# Antibody variants against RelE

Our target was the bacterial mRNA interferase toxin RelE.

Target sequence: MSYSLQFHALALKEWKKLDASIREQFKKKLAERLQQPRVPSSALSGMRDCYKIKLRSIGYRLVYKVNDDILFVTVISIGKRERLEAYRQALRRMPSEE

Starting antibody Fv, numbered sequentially along each chain: VH: QVQLQESGPGLVKPSETLSLTCTVSGFSVSRSSWHWVRQAPGKGLEWLGVIYRSGSTNYNTPFTSRLTISVDTSKNQFSLKLSSVTAADTAVYYCARAEGTILDHWGQGTLVTVSS VL: EIVLTQSPDFQSVTPKEKVTITCRASQSVVISLHWYQQKPDQSPKLLIKHAKQLLSGIPSRFSGSGSGTDFTLTINSLEAEDAATYYCQQSVTVLATFGQGTKLEIK

Modelled complex:
Amino acid sequence: MSYSLQFHALALKEWKKLDASIREQFKKKLAERLQQPRVPSSALSGMRDCYKIKLRSIGYRLVYKVNDDILFVTVISIGKRERLEAYRQALRRMPSEE
Amino acid sequence: QVQLQESGPGLVKPSETLSLTCTVSGFSVSRSSWHWVRQAPGKGLEWLGVIYRSGSTNYNTPFTSRLTISVDTSKNQFSLKLSSVTAADTAVYYCARAEGTILDHWGQGTLVTVSS
Amino acid sequence: EIVLTQSPDFQSVTPKEKVTITCRASQSVVISLHWYQQKPDQSPKLLIKHAKQLLSGIPSRFSGSGSGTDFTLTINSLEAEDAATYYCQQSVTVLATFGQGTKLEIK
């Protein structure tokens, strides 16, 4: 099942700041993930329905959330591996659940 | 394979409700999202709305007050109701199946004319 | 609302020529841009998803490119059967929109 890709507004700003080569690598991995976006080895503990994509050679990470009802993958944050930047940004951008 | 077929009256009077049904075969209506798209004669495609597996809907902004999309799982159908129609609602109406708002299967379309 | 503007509106073309159709988005859609073909008196048919992923059964003369706001559909060696109207469509939001269409006619 193929999912549609959307971006949190702040994640889109982070995307625009990436070098073109980094954007191309993420685009390729995102296109692959949109076919089957729930990847257990990439799941983020403590962040429901969230997964990561790593670009290990350049130290970047991308966090996305999956919504199976509307079939969207939403990029929540993009950041460097250092100090868990992408993960902390994603936590701040997640809506509270009650 | 998956097939979609629109059905309903081809002629609707102004101010009345346009009602169409899409019959789905070869696939369960409860397992995907379903869209309505229309095309006025000689014009482009206009997305109307969607119903998801949960029964949630999203409607294009101009139609939020007039459009209802619903599902009948017992008949493997989904439907469209558009109230208070005018001549501007004359179009070919298409039903479609989507994966993430990517419309990969379409019905053949049915012309609905709004005329007194 | 994301507006998709296609160019040109109409193009008269000769078989075997290369044809290029563009779609410009009012806001970035990243790769969430899809192309449809509608032959006369037929339903639309999905050709390309996510900017450049060709669907199974679509001739390899069709290709897509671009990301962000500027996208291109290319037909490398046009065939008579490619006479149709082509639409781009975005799915970056839950409210889909289509471009206004590009009609190709064969001389």
């Amino acid at each position: 099942m193929s999912y549609s890709l959307q971006f949190h507004a702040l994640a889109l700003k982070e995307w625009k700041k990436l070098d073109a080569s980094i954007r191309e690598q993420f685009k390729k991995k995102l296109a692959e993930r949109l076919q089957q976006p729930r990847v257990p080895s990439s799941a983020l503990s403590g962040m429901r329905d969230c997964y990561k994509i790593k670009l290990r050679s350049i130290g970047y990470r991308l966090v996305y959330k999956v919504n199976d009802d509307i079939l969207f993958v939403t990029v929540i944050s993009i950041g460097k591996r250092e100090r868990l930047e992408a993960y902390r940004q994603a936590l701040r951008r997640m809506p509270s659940e009650e | 394979q998956v097939q979609l077929q629109e059905s309903g009256p081809g002629l609707v009077k102004p101010s009345e409700t346009l009602s169409l049904t899409c019959t789905v075969s070869g696939f369960s209506v409860s397992r995907s999202s379903w869209h309505w798209v229309r095309q006025a004669p000689g014009k482009g495609l206009e997305w109307l709305g969607v119903i998801y597996r949960s029964g949630s809907t999203n409607y294009n902004t101009p139609f939020t007050s007039r459009l209802t999309i619903s599902v009948d799982t017992s008949k493997n159908q989904f439907s469209l109701k558009l109230s208070s129609v005018t001549a501007a609602d004359t179009a070919v109406y298409y039903c479609a199946r989507a994966e993430g708002t990517i419309l990969d299967h379409w019905g053949q379309g049915t012309l609905v004319t709004v005329s007194s | 609302e994301i507006v998709l503007t296609q160019s040109p509106d109409f193009q008269s073309v000769t078989p075997k020529e290369k044809v290029t159709i563009t779609c410009r988005a009012s806001q970035s859609v990243v790769i969430s841009l899809h192309w449809y073909q509608q032959k006369p008196d037929q339903s639309p048919k999905l050709l390309i998803k996510h900017a450049k992923q060709l669907l199974s059964g679509i001739p390899s003369r069709f290709s897509g490119s671009g990301s962000g706001t500027d996208f291109t559909l290319t037909i490398n060696s046009l065939e008579a059967e490619d006479a149709a109207t082509y639409y781009c469509q975005q799915s970056v939001t839950v409210l889909a929109t289509f471009g206004q269409g590009t009609k190709l006619e064969i001389k």

Every structure and every effect on binding described here came from computation, with nothing measured in an experiment.

## The CDR loops along RelE's N-terminus

We began with three mutations at once: heavy-chain Y52K and E99Y, and light-chain V30M. Tyr52, in CDR-H2, had rested against RelE's Asp69 and Ile70. Glu99, in CDR-H3, had touched RelE's Met1 and Ser2, hydrogen-bonding to the latter's backbone. Val30, in CDR-L1, had sat against RelE's Phe7 and Trp15.

The design ranked about level with the start, which remained our baseline. The pose shifted, though. Lys52 kept the same partners, but Tyr99 now met RelE's Tyr3, Ser4 and Leu71, and Met30 moved to its His8 and Ala9. Elsewhere, new heavy-chain contacts may have offset those that CDR-L1 lost.

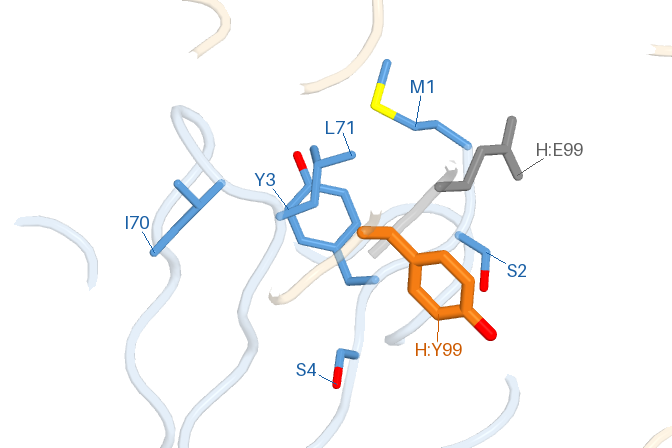
Heavy-chain E99Y near RelE's Met1 to Ser4 and Leu71, with the old side chain gray, the new one orange and target residues blue. The close-ups each come from a single predicted structure, whose polar contacts are dashed; some don't hold up in repeat predictions, and the text doesn't count them.

The next design combined heavy-chain R53I and G100S with light-chain V92Q. Arg53 had only brushed RelE's Met1, Asp68 and Asp69, Gly100 had bonded backbone to backbone with its Ser2, and Val92, in CDR-L3, had leaned on its Gln6. This ranked worse, and no reliable pose emerged. A side chain at position 100 might have disturbed the backbone pairing, though any of the three could have been responsible.

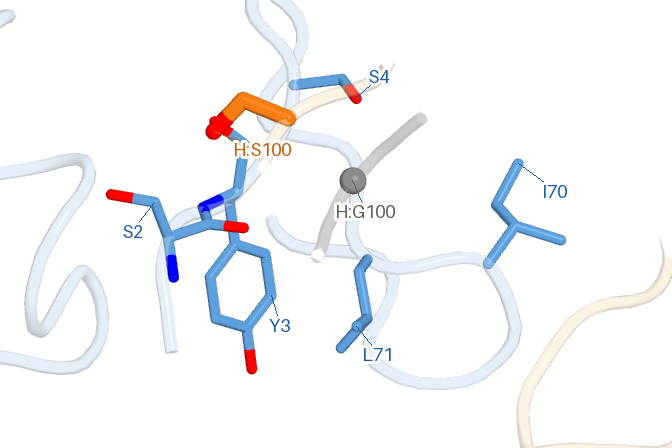
Heavy-chain G100S beside RelE's Ser2, Tyr3 and Ser4.

Then came light-chain V30M, I31W and S91H. Next to Val30 and its aromatic partners, Ile31 had lain against RelE's Leu5 and the helix residues Lys27 and Ala31, while Ser91 had hydrogen-bonded to its Ser4. The predicted loss was large, and the antibody could not be placed with confidence. All three side chains grew, so crowding was a plausible cause.

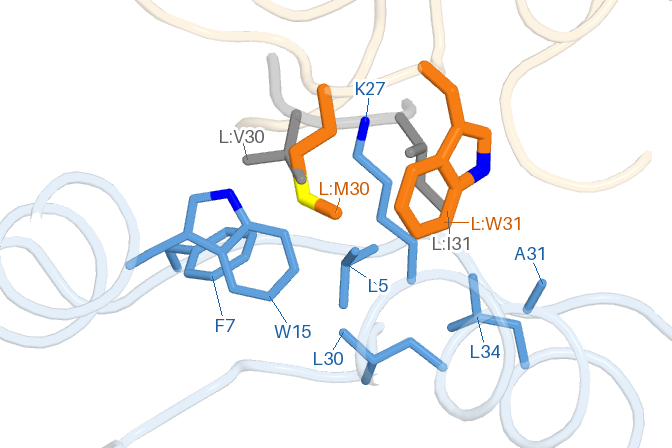
Light-chain V30M and I31W among RelE's Leu5, Phe7, Trp15, Lys27 and Ala31.

What about heavy-chain G100K with light-chain H50L and V94I? Gly100 had paired with RelE's Ser2. His50, in CDR-L2, had hydrogen-bonded to the target's Tyr3 backbone and touched its Leu34, and Val94 had contacted its Phe72. The design was predicted to bind far worse, with no dependable structure. Leucine's side chain cannot make histidine's hydrogen bond, which may have been part of the cost.

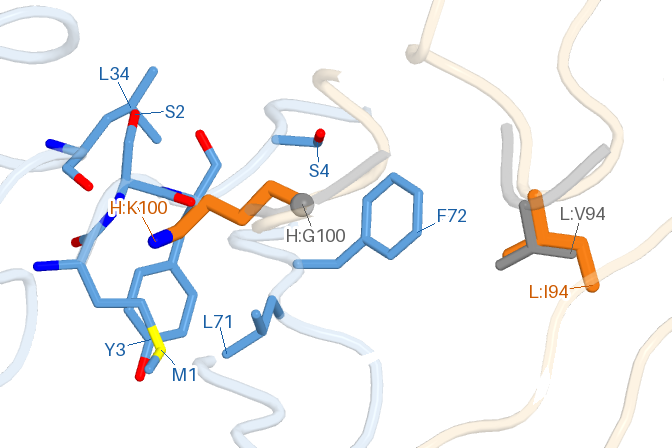
Heavy-chain G100K and light-chain V94I, laid onto the baseline pose near RelE's Ser2, Tyr3 and Phe72.

Heavy-chain T101I and light-chain V94Y both concerned RelE's strand residue Phe72. Val94 had pressed against it, while Thr101 had grazed both it and the target's Ser4. The pair came out behind in the prediction. The pose was uncertain, but perhaps two larger side chains could not share the space around one ring.

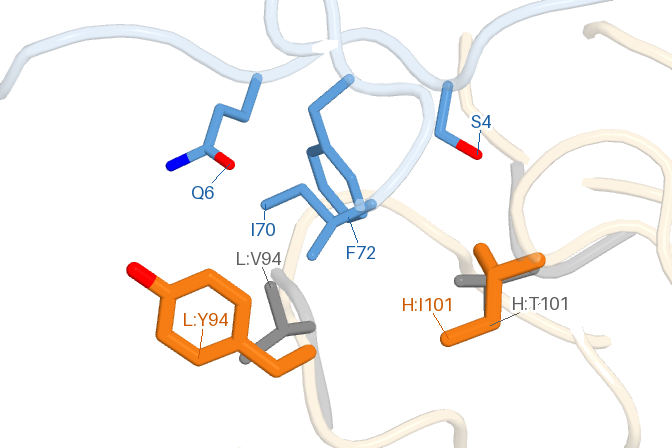
Light-chain V94Y and heavy-chain T101I around RelE's Ser4, Gln6 and Phe72.

Next, heavy-chain W34Y joined light-chain I31F and T93Y. Trp34 had made no consistent contact with RelE, Ile31 had bridged its Leu5, Lys27 and Ala31, and Thr93 had skimmed its Gln6 and Phe72. The result was a predicted loss without a trustworthy pose. A ring may have fitted poorly at position 31, although replacing Trp34 could also have unsettled the antibody itself.

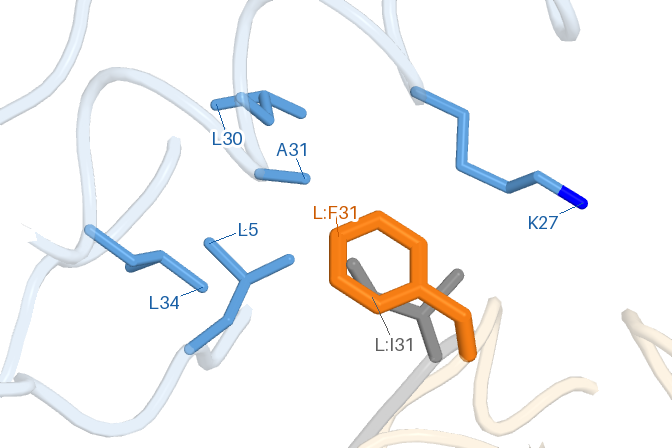
Light-chain I31F facing RelE's Leu5, Lys27 and Ala31.

## Around RelE's Gln6, Phe7 and Trp15

Heavy-chain I102G came with light-chain V30L and V92F. Ile102 had made only glancing contact with RelE's Ser2 and Ser4, whereas the two valines had covered its Gln6, Phe7 and Trp15. This design ranked far worse and gave no clear pose. Enlarging the valines might have pushed the light chain off the strand, and glycine might have loosened CDR-H3.

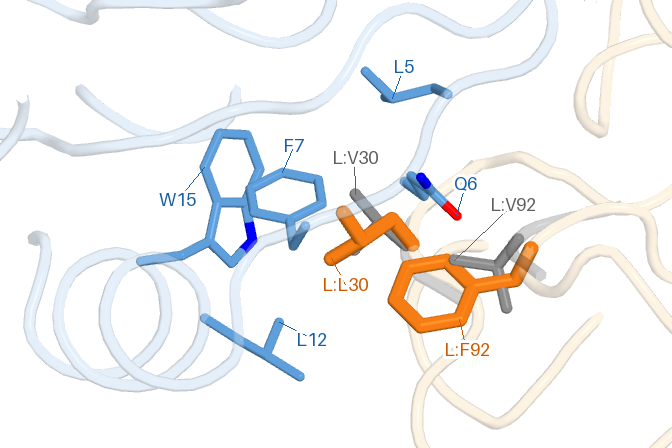
Light-chain V30L and V92F, overlaid on the baseline pose with RelE's Gln6, Phe7 and Trp15.

Another design carried heavy-chain I102T with light-chain Q53W and V92H. Ile102 had been at the fringe of RelE's Ser2 and Ser4, and Gln53 at the fringe of its Ala31 and Gln35. Only Val92 had a firm partner, the target's Gln6. A large predicted loss followed. With no reliable geometry, the contacts could not explain it.

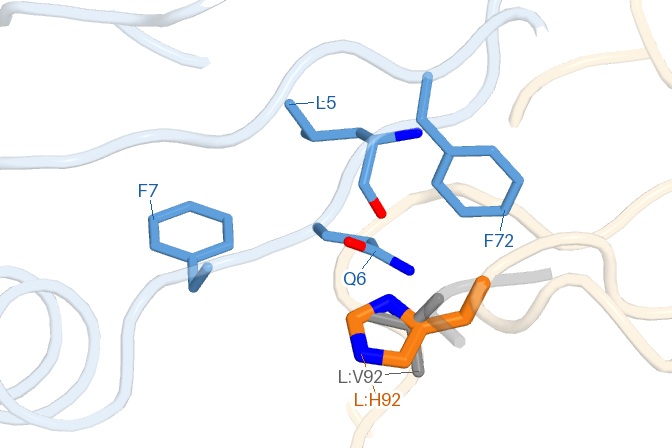
Light-chain V92H beside RelE's Leu5, Gln6, Phe7 and Phe72.

Light-chain V30L then appeared alone, adding one carbon to the residue facing RelE's Phe7 and Trp15. It came out far behind in the prediction, and the pose became uncertain. Here we could attribute the loss to a single mutation. Leucine is hydrophobic too, so the likely issue was shape: this aromatic patch seemed to suit a short side chain. Methionine had been tolerated only in a shifted pose, where it left the patch.

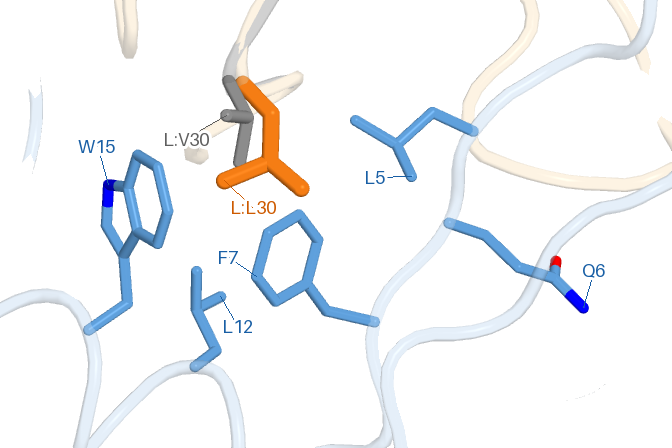
Light-chain V30L, placed on the baseline pose against RelE's Phe7 and Trp15.

How about light-chain V30I, which kept valine's branching at that same patch? It came with heavy-chain I102P, at a residue in faint contact with RelE's Ser2 and Ser4. The pair was predicted to bind much worse, with no convincing pose. The extra carbon may have been too much, or proline may have distorted CDR-H3.

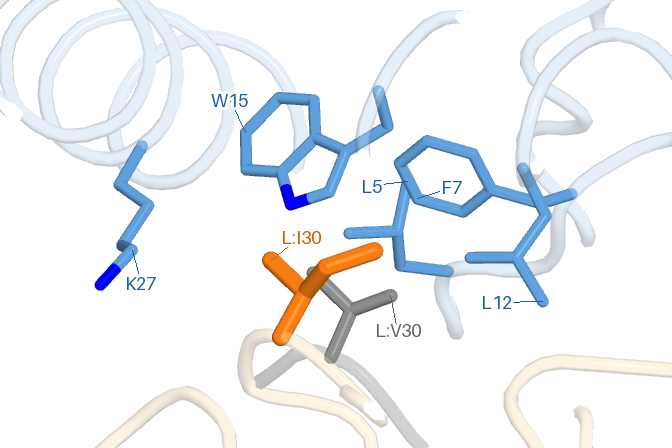
Light-chain V30I near RelE's Phe7, Leu12 and Trp15.

## Facing RelE's Ser2 and Asp69

We turned next to heavy-chain E99D and G100T, with light-chain V92T. Glu99 and Gly100 had both hydrogen-bonded to the backbone of RelE's Ser2, and Val92 had rested on its Gln6. The design ranked far below the baseline, and its contacts were unresolved. One possibility was that a branched threonine at position 100 kept the two backbones apart.

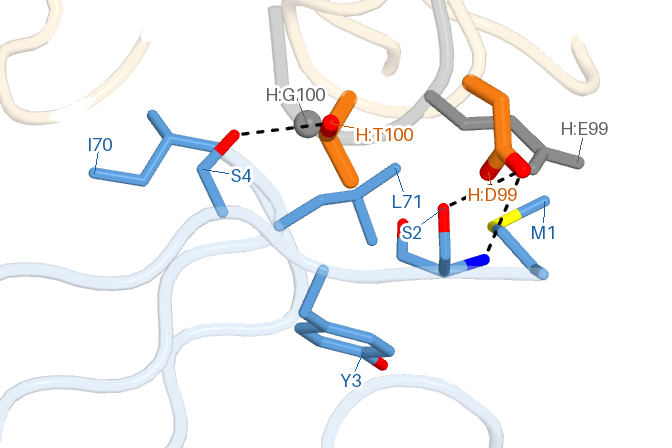
Heavy-chain G100T and E99D alongside RelE's Met1, Ser2 and Tyr3.

Heavy-chain A98V and G100V put two valines into CDR-H3, where Ala98 had scarcely reached RelE's Leu71 and Gly100 had paired with its Ser2. The predicted loss was again large, with no settled pose. Every design replacing Gly100 had now fallen behind. That suggested a need for glycine's small size or flexibility, although it was never mutated alone.

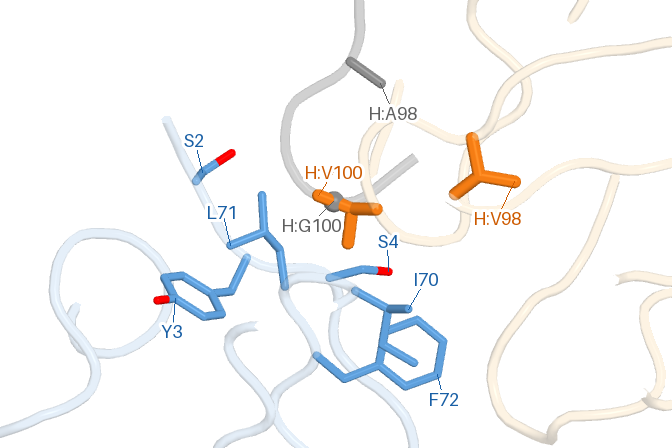
Heavy-chain G100V and A98V near RelE's Ser2, Ser4 and Leu71.

The following design joined heavy-chain R31N and S54R to light-chain S32T. Arg31 had no steady partner on RelE. Ser54 had held its loop residue Asp69 through backbone and side-chain hydrogen bonds, and Ser32 had bonded to its Leu5 backbone. This was predicted to bind worse, and the pose was unreliable. Arginine might seem a natural match for aspartate, but the small serines may have offered better hydrogen-bond geometry.

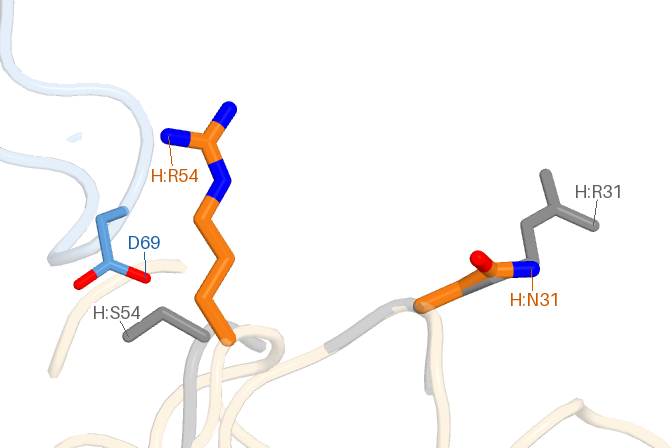
Heavy-chain S54R and R31N, superimposed on the baseline pose with RelE's Asp69.

Heavy-chain E99S was then paired with light-chain V92I. Glu99 had lain against RelE's Met1 and Ser2, bonding to the Ser2 backbone, and Val92 had touched its Gln6. The design came out far ahead in the prediction, and both mutations entered the baseline.

Ser99 kept the bond to RelE's Ser2 and added one from its own backbone to Ser4. Ile92 reached the target's Phe7 as well as Gln6, and the backbone of heavy-chain Arg53 gained a bond to its Asp69. Serine may have let CDR-H3 settle closer while isoleucine covered more of the strand, but we could not separate their contributions.

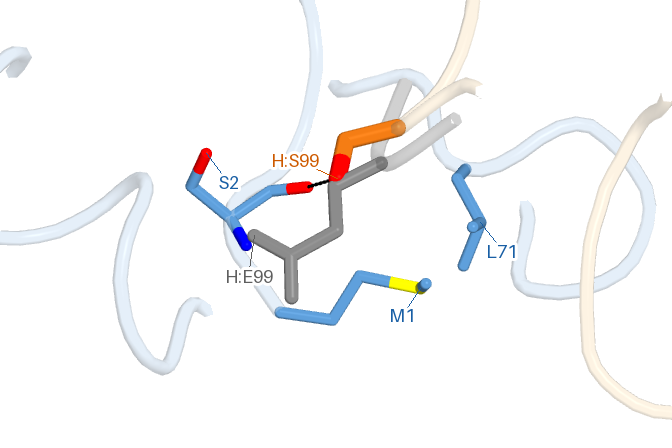
Heavy-chain E99S beside RelE's Met1, Ser2 and Leu71.

## RelE's helices and the neighboring strand

On this baseline, light-chain Q53I changed a CDR-L2 residue that had only grazed RelE's Ala31 and Gln35. Predicted binding was essentially unchanged, and the mutation was not kept. Isoleucine brushed the same helix residues just as lightly, probably burying too little surface to matter.

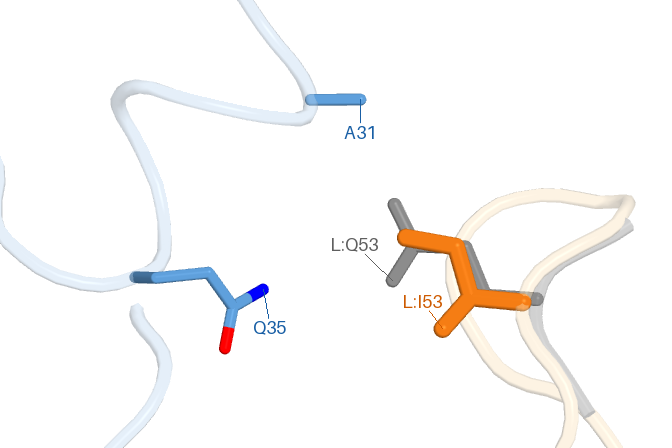
Light-chain Q53I opposite RelE's Ala31 and Gln35.

Light-chain S91G removed a side chain from CDR-L3. Ser91 had originally hydrogen-bonded to RelE's Ser4, but in the current baseline it merely skimmed that residue, Leu5 and Phe72. The design ranked better and became the baseline. Gly91 had the same faint contacts, while the light-chain framework residue Lys49 now met RelE's Ser2. The benefit was probably indirect, with glycine giving its neighbors room to adjust.

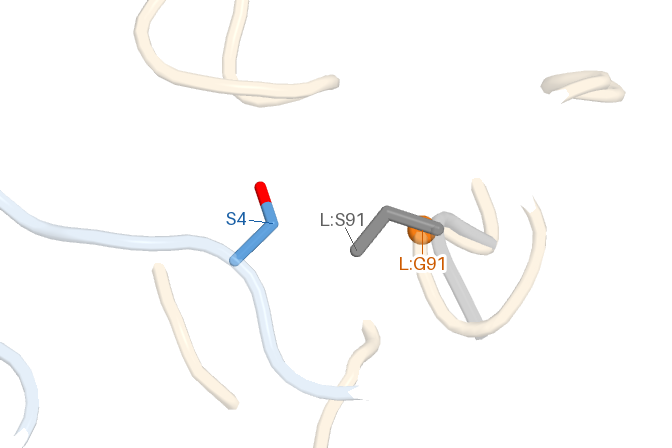
Light-chain S91G next to RelE's Ser4.

Next came heavy-chain A98G with light-chain S28M and K52S. Ala98 had been just within reach of RelE's Leu71, and Ser28 of its Lys16, while Lys52 had no lasting target contact. This brought a predicted gain, and all three were carried forward.

Met28 now lay against RelE's helix at Leu12 and Lys16. Gly98 only brushed the target's Met1 and Leu71, and Ser52 still lacked a partner. Methionine's flexible, nonpolar side chain suits leucine and the hydrocarbon stem of lysine, so that contact may have helped, though no design isolated it.

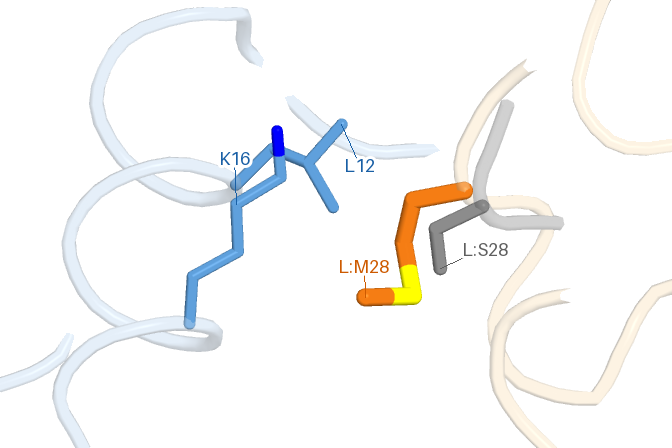
Light-chain S28M with RelE's Leu12 and Lys16.

## CDR-H2 and CDR-H3 at RelE's loops

Heavy-chain S54Y and S99G each replaced a hydrogen-bonding serine. Ser54 had engaged RelE's Asp69, and Ser99 its Ser2 and Ser4. The design came out about even in the prediction, so the baseline stood.

Both positions lost their side-chain bonds but kept their backbone ones, and Tyr54 leaned on RelE's Asp69. Heavy-chain Tyr52 and Arg53 gained contacts around that loop, while heavy-chain Phe27 left RelE's Met1 and light-chain Ser67 left its Lys27. These changes may simply have cancelled.

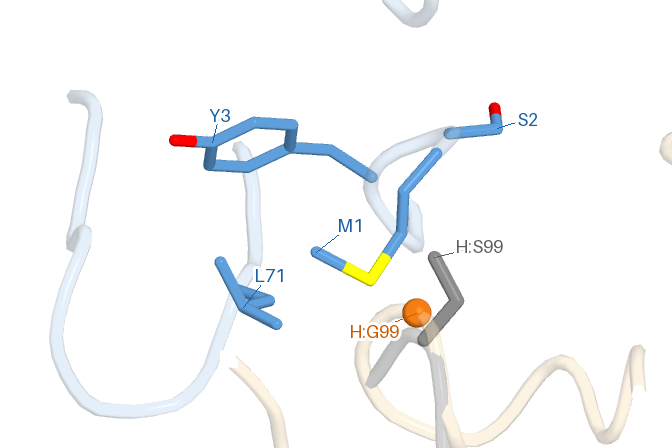
Heavy-chain S99G near RelE's Met1, Ser2, Tyr3 and Leu71.

## The whole interface

The best design overall carried heavy-chain A98G and E99S with light-chain S28M, K52S, S91G and V92I. It was predicted to bind far better than the start, with a confidently modelled interface.

Its sequence: VH: QVQLQESGPGLVKPSETLSLTCTVSGFSVSRSSWHWVRQAPGKGLEWLGVIYRSGSTNYNTPFTSRLTISVDTSKNQFSLKLSSVTAADTAVYYCARGSGTILDHWGQGTLVTVSS VL: EIVLTQSPDFQSVTPKEKVTITCRASQMVVISLHWYQQKPDQSPKLLIKHASQLLSGIPSRFSGSGSGTDFTLTINSLEAEDAATYYCQQGITVLATFGQGTKLEIK

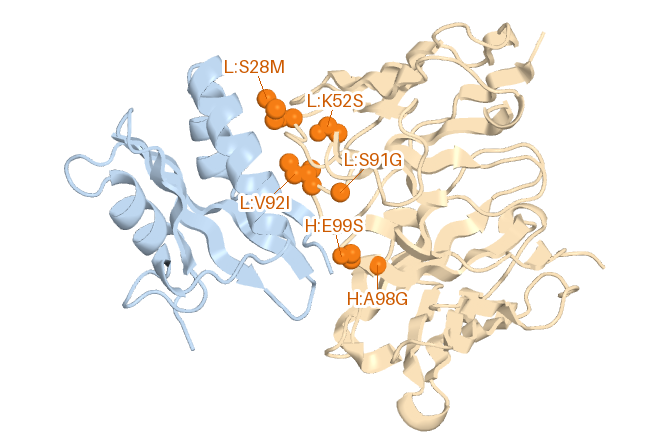
The final complex, with RelE pale blue, the antibody pale orange and side chains that differ from the start as orange spheres.

So what did RelE want from a binder? The predictions favored hydrogen bonds along its N-terminal segment, from Ser2 to Leu5, supplied by heavy-chain Ser99 and Thr101 and light-chain Ser32 and His50. Small residues suited this region, with glycine at heavy-chain 98 and 100 and light-chain 91, though only the last was tested alone. Heavy-chain Tyr52, Arg53 and Ser54 held the target's Asp68 to Ile70 loop through aromatic packing and hydrogen bonds.

On the light chain, the predictions favored closely sized nonpolar side chains: Val30 on RelE's Phe7 and Trp15, Ile31 on its Leu5 and Lys27, Ile92 on its Gln6, Val94 on its Phe72, and the longer Met28 reaching its Leu12 and Lys16. Polar light-chain Gln53 and Ser67 added bonds to the target's Gln35 and Lys27 in the final model.

The clearest thing to avoid was leucine at light-chain 30. Less directly, the combined mutations argued against any side chain at heavy-chain 100 and against aromatic rings at light-chain 31, 92 and 94. Overall, the predictions favored compact residues along RelE's strand, with extra reach at the helical edge.